The starting design is a nanobody that sits against a helix and a neighbouring strand of the citrate lyase acyl carrier protein from Treponema denticola. All structures and binding outcomes here are computed, and none comes from an experiment.

Target sequence: MQIKREAVCGTLQSNDCLVRIVPSEKLELDLKSSVLNEFGAQIKKTVQEVLDEFEVKNAKLFIEDKGALDCTIKARVETALRRANEK

Starting nanobody: EVQLVESGGGLVQPGGSLRLSCAASGFTDDVFWASWVRQAPGKGLEWIGRIGISGRIRYNPSLQSLVTISRDNSKNTLYLQMNSLRAEDTATYYCARLGWSGNLLREYWGQGTTVTVSS

This is the structural model for those sequences.
Amino acid sequence: MQIKREAVCGTLQSNDCLVRIVPSEKLELDLKSSVLNEFGAQIKKTVQEVLDEFEVKNAKLFIEDKGALDCTIKARVETALRRANEK
Amino acid sequence: EVQLVESGGGLVQPGGSLRLSCAASGFTDDVFWASWVRQAPGKGLEWIGRIGISGRIRYNPSLQSLVTISRDNSKNTLYLQMNSLRAEDTATYYCARLGWSGNLLREYWGQGTTVTVSS
């Protein structure tokens, strides 16, 4: 998937996450989470699986999680990726 | 310290086969992507293929018939099998992996191993 523009999805409310994506020369991701100590490994796995599924290569992502379910994290990242690939 | 070390390069005759290895150490997470990339002398980087988190492998279509990527999770090692080598396959071969440095996902590269295909 080609990242063409900046996009945002989600919120910083409880049980949600905010995802921001920008085009970049390489793949980078900055993860923050209010539940990192308890669920950090699972959150990292969920994010990596979405990036792999969409074959993301040249983007910088910022994710701030406020205790979202894995399915919510996946949905926010997917939506942000699709928005960044669109016009 | 995260380290990637390629090995198995050397001189090989045209039509020959060679298996390259990429040994990883220092990664604390078991989930990662890994790729093979090559650079012929005086040329740019050419992507060979990637093994994803699920074990799914993607190849550069122009190289797919010549190469096979595999991994051994017990040894934390990625392999590149190359067959029917030609002079144009002479290059430095690199492995690259995505890995976490704390809460930052980053790309790590090895130093490369050189393959020379010549009679």

Numbering runs sequentially along each chain, not by an antibody scheme. In the binder's CDR3, N103 and L105 make backbone hydrogen bonds with target strand residues L31 and L29, while W100 lies between that strand and helix residues K44 and Q48. In CDR1, W33 rests on target L27, L51 and D52. In CDR2, I53 meets the helix, and R50 and R58 form salt bridges with target D52 and E55, respectively. Each round mutates the best design so far, called the parent.

## Round 1: W33H

W33H ranks about level with the parent and is not kept. Histidine still touches target D52 but loses L27 and L51. New contacts, including a salt bridge from binder R56 to target D52, may compensate.

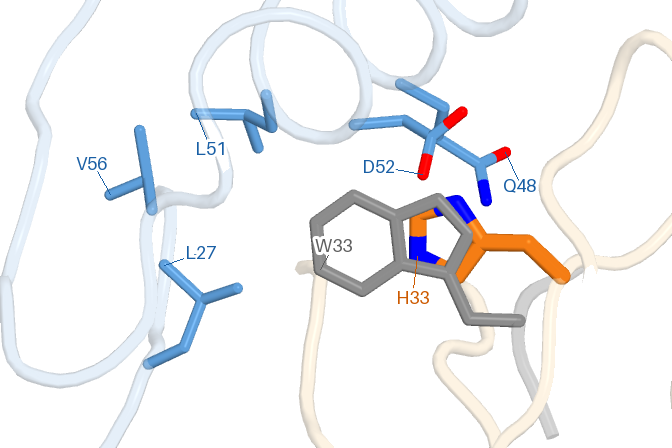
W33H, with the old side chain in gray, the new one in orange, and target L27, Q48, L51, D52 and V56 in blue. Only one of the repeated predictions is pictured each time, with dashes for its possible hydrogen bonds; only those that persist from model to model count as bonds in the text.

## Round 2: V31D

V31D gives a better predicted binder, which becomes the parent. This CDR1 position gives up contact with target Q48 and only grazes K45, while binder R58 gains a salt bridge to target D52. An acid near a lysine plausibly helps, though the direct contact is marginal.

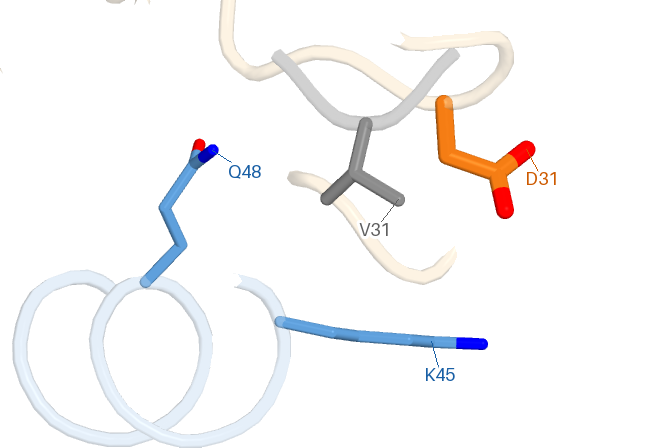
V31D beside target K45 and Q48.

## Round 3: F32Y/L104I

F32Y/L104I ranks slightly higher, and both mutations are carried forward. Neither ring at CDR1 position 32 holds a lasting contact with the target. In CDR3, isoleucine lies against target E28, whereas leucine touched target D30. Binder R106 also reaches E28, and binder D31 forms a salt bridge with target K45. Neither mutation can be credited alone.

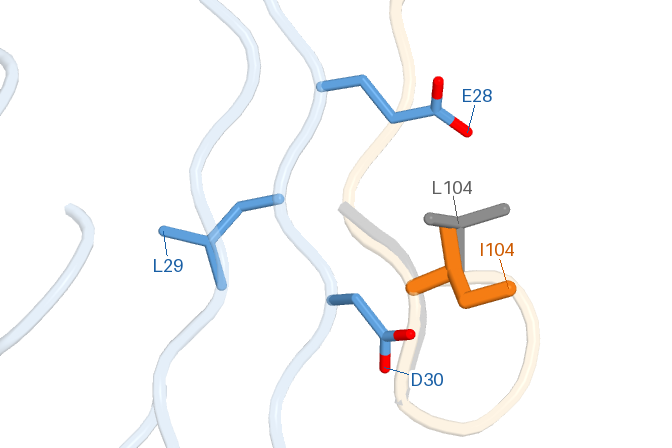
L104I beside target E28, L29 and D30.

## Round 4: I53V

I53V is computed to be roughly neutral, so the parent stays. Valine keeps the contacts with target Q48 and E49, adding K45 and a backbone hydrogen bond to D52. Either branched aliphatic side chain seems to suit this helix surface.

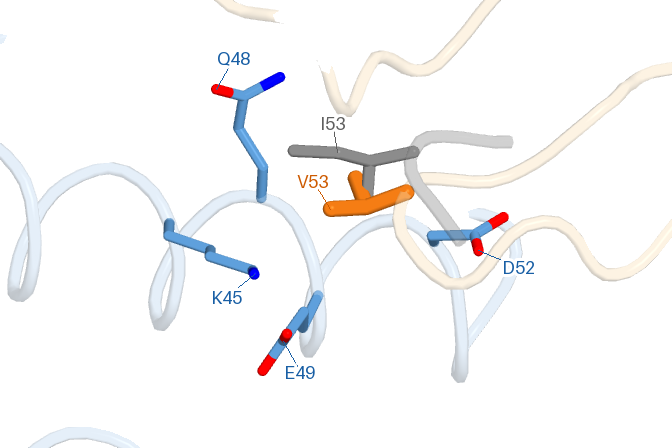
I53V with target K45, Q48, E49 and D52.

## Round 5: L98S

With L98S, the design is expected to be a far stronger binder and becomes the parent. Leucine at the base of CDR3 touched target L27, whereas serine hydrogen-bonds to target Q48. Binder W100 loses its own hydrogen bond to Q48, but D31 gains one through the backbone and W33 now touches that glutamine too. Binder D31 also trades its salt bridge with target K45 for simple contact. A small polar residue probably lets the loops settle more closely around Q48.

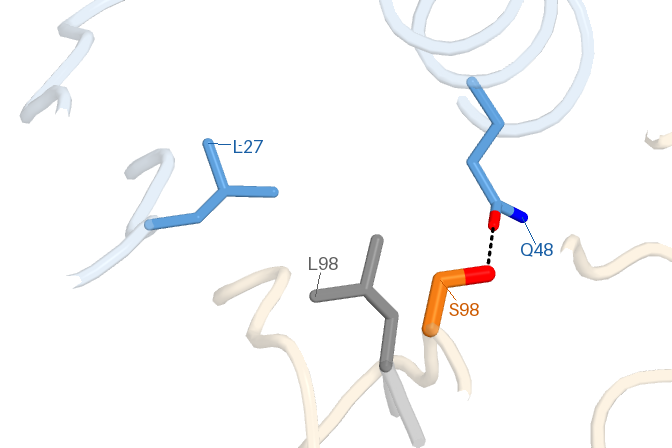
L98S with target L27 and Q48.

## Round 6: W33R

W33R ranks far worse and is dropped. Tryptophan covered target L27, Q48, L51 and D52, while arginine offers only a hydrogen bond to the backbone of target V56. A flexible, charged chain is probably a poor substitute for a broad ring on this partly hydrophobic patch.

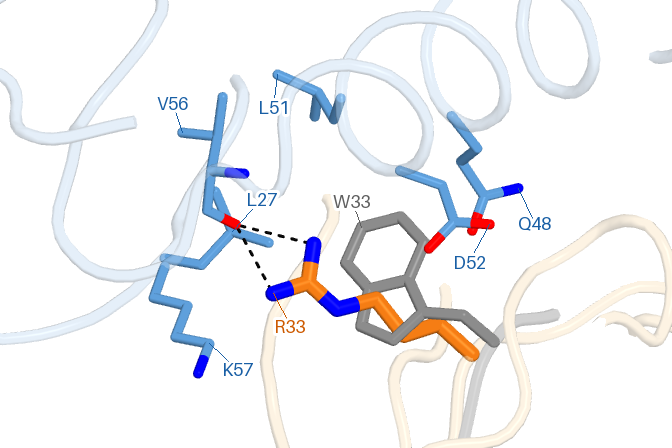
W33R among target L27, Q48, L51, D52, V56 and K57.

## Round 7: I53R/W100Y

I53R/W100Y is computed to be strongly unfavorable, and the parent stands. Arginine retains isoleucine's contacts but puts a positive charge near target K45. Tyrosine stays on target K44 and Q48 and hydrogen-bonds to the K44 backbone, yet loses L29, L31 and V47. Repulsion, lost hydrophobic contact or both could be responsible.

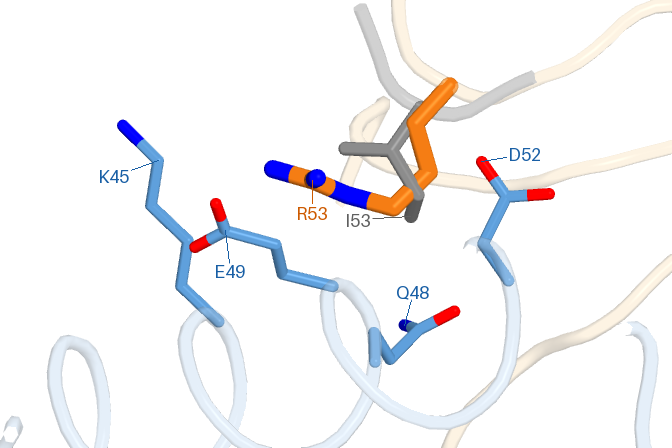
I53R with target K45, Q48, E49 and D52.

## Round 8: W33H

On the current parent, W33H is a poorer predicted binder and is set aside. Histidine only brushes target L27 and D52 and loses Q48 and L51. The backbone hydrogen bond from binder D31 to Q48 also goes. This mutation was neutral in round 1, so tryptophan may matter more once the interface has gathered around Q48.

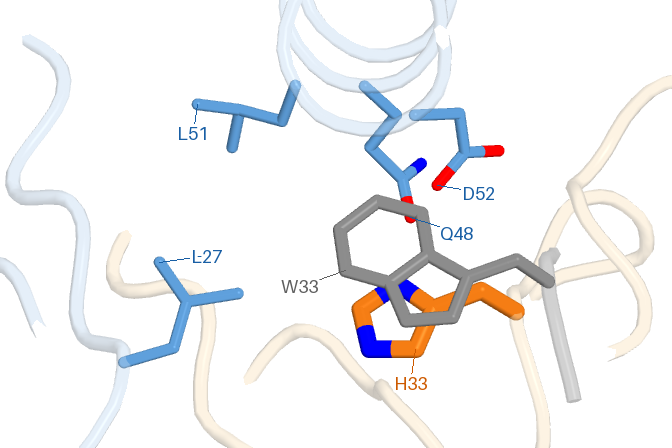
W33H with target L27, Q48, L51 and D52.

## Round 9: N103W

N103W leaves the ranking essentially unchanged and is not adopted. The backbone pairing with target L31 survives, and the ring adds contact with target L36, G40 and K44 in place of a hydrogen bond to K44. Touching more surface does not guarantee better predicted binding.

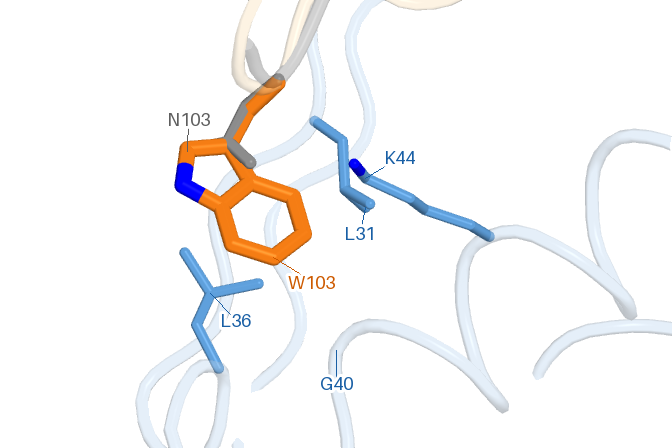
N103W with target L31, L36, G40 and K44.

## Round 10: S98E/I104L

S98E/I104L ranks far lower and is discarded. In the parent, S98 bonds to target Q48 and I104 touches target E28, but the mutant cannot be placed reliably, so no new contacts explain the result. Leucine at 104 was tolerated earlier, which casts suspicion on the larger, charged glutamate without isolating it.

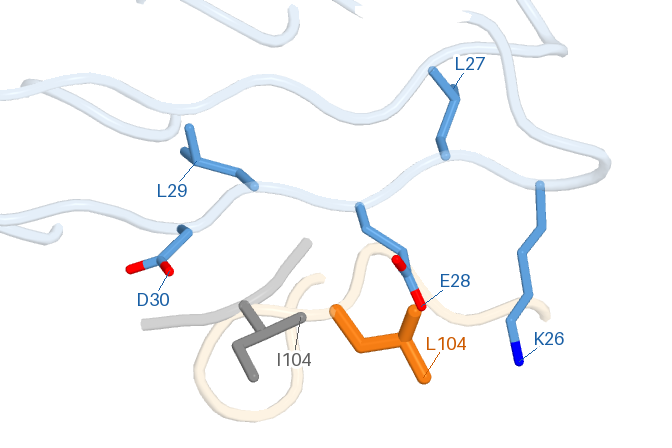
I104L with target K26, L27, E28, L29 and D30.

## Round 11: R58N

R58N is expected to bind about as well as the parent, which is retained. Salt bridges with target D52 and E55 give way to a hydrogen bond with E55. Those bridges appear dispensable, perhaps because binder R50 still pairs with D52.

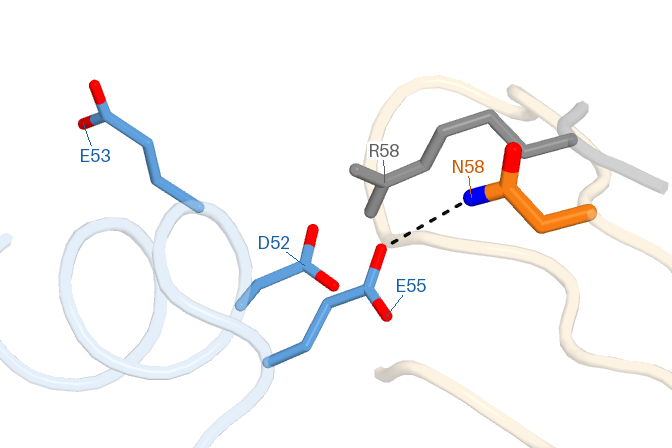
R58N near target D52, E53 and E55.

## Round 12: R106M

R106M yields a much poorer predicted binder, so arginine stays. In the parent, this CDR3 residue lies along target E28 and forms a salt bridge with it, whereas methionine finds no lasting contact. Binder W100 also loses its packing against target L31, V47 and Q48, though it gains a hydrogen bond to Q48. The charge pair may help hold the whole loop in place.

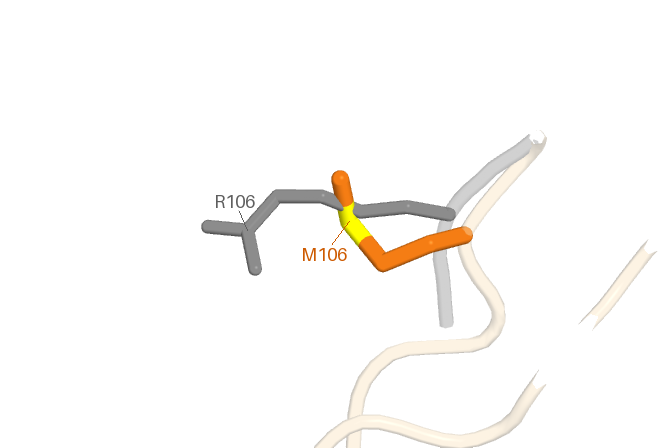
R106M, with the old binder laid onto the new pose and no target residue near enough to draw.

## Round 13: W33S

W33S ranks worse and is not kept. Serine only skims target Q48 and D52 and leaves L27 and L51, while binder D31 loses its backbone bond to Q48. Like histidine on this parent, it seems too small to cover the patch.

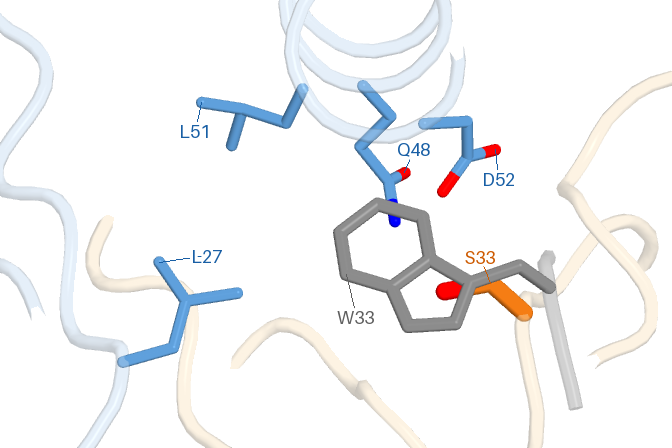
W33S with target L27, Q48, L51 and D52.

## Round 14: W100E

W100E is expected to be a far weaker binder and is rejected. Tryptophan contacted target L29, L31, K44, V47 and Q48, and the mutant has no dependable bound structure to compare. A likely cause is the cost of putting a charge into this largely hydrophobic site.

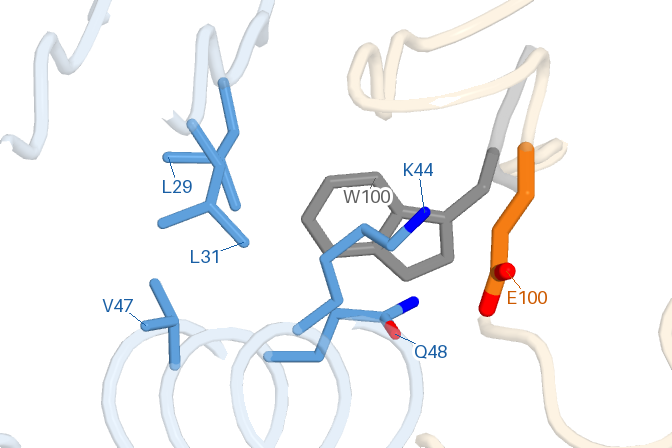
W100E with target L29, L31, K44, V47 and Q48.

## Round 15: W100F

W100F ranks about the same, and the parent keeps tryptophan. Phenylalanine holds target L29, K44 and Q48, though not L31 or V47. A smaller nonpolar ring apparently suffices to span strand and helix.

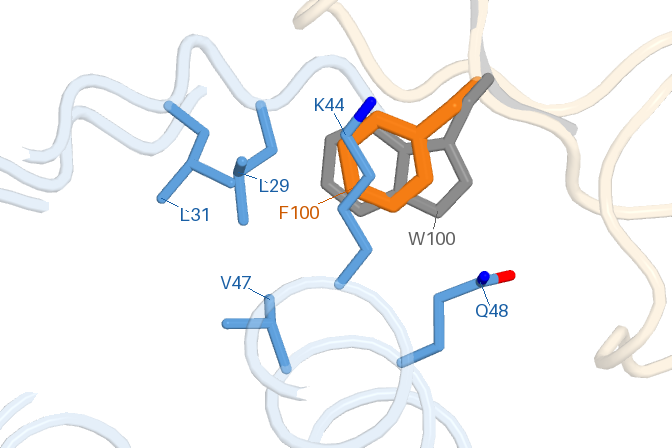
W100F with target L29, L31, K44, V47 and Q48.

## Round 16: I53Y/N103W

I53Y/N103W is computed to be highly unfavorable and is dropped. Tyrosine gains a hydrogen bond to target Q48 but leaves E49, and binder D31 and W33 lose their contacts with Q48. Binder W103 sits as it did in round 9, where it was neutral alone. That points to the bulky tyrosine, by itself or in combination with W103.

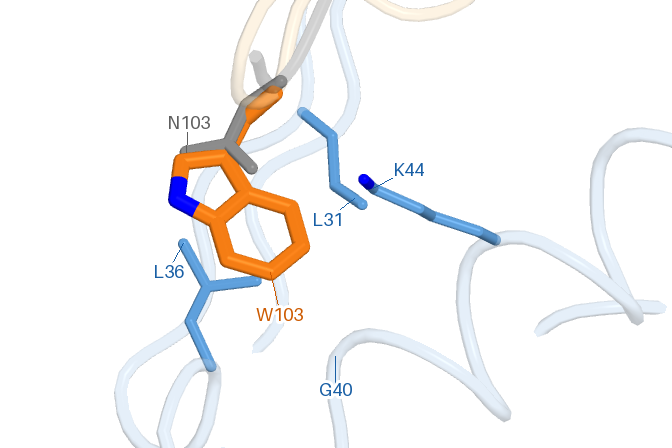
N103W in the double mutant, with target L31, L36, G40 and K44.

## What the target wants

The best design is V31D/F32Y/L98S/L104I, reached in round 5. It ranks far better than the start, and its interface is predicted with confidence.

Final sequence: EVQLVESGGGLVQPGGSLRLSCAASGFTDDDYWASWVRQAPGKGLEWIGRIGISGRIRYNPSLQSLVTISRDNSKNTLYLQMNSLRAEDTATYYCARSGWSGNILREYWGQGTTVTVSS

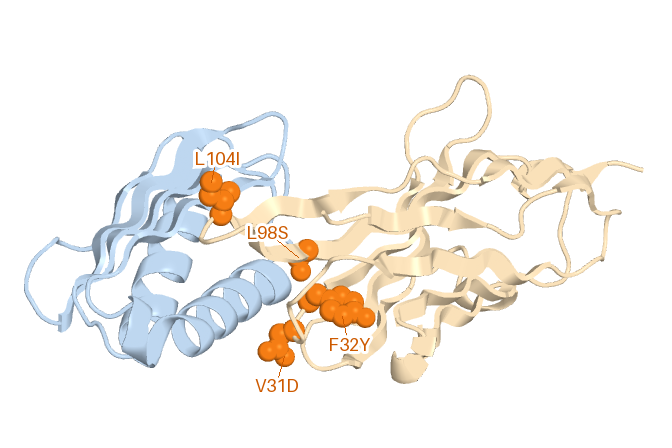
The final complex, with the target in pale blue, the binder in pale orange, and side chains that differ from the start as orange spheres.

The predictions favor a CDR3 whose backbone pairs with target L29 and L31 through positions 103 and 105, with arginine at 106 facing target E28. Between strand and helix, they favor tryptophan or phenylalanine at binder position 100. Around target Q48, they favor a small polar serine at 98, a broad tryptophan at 33 and a compact isoleucine or valine at 53, with aspartate at 31 near target K45. Binder positions 58 and 103 each tolerate the replacement tried.

The predictions disfavor arginine or smaller side chains at 33 in the improved design, an acid at 100, and loss of the charge pair at 106. Bulky residues at 53, glutamate at 98 and tyrosine at 100 also look risky, though each appears only alongside another mutation.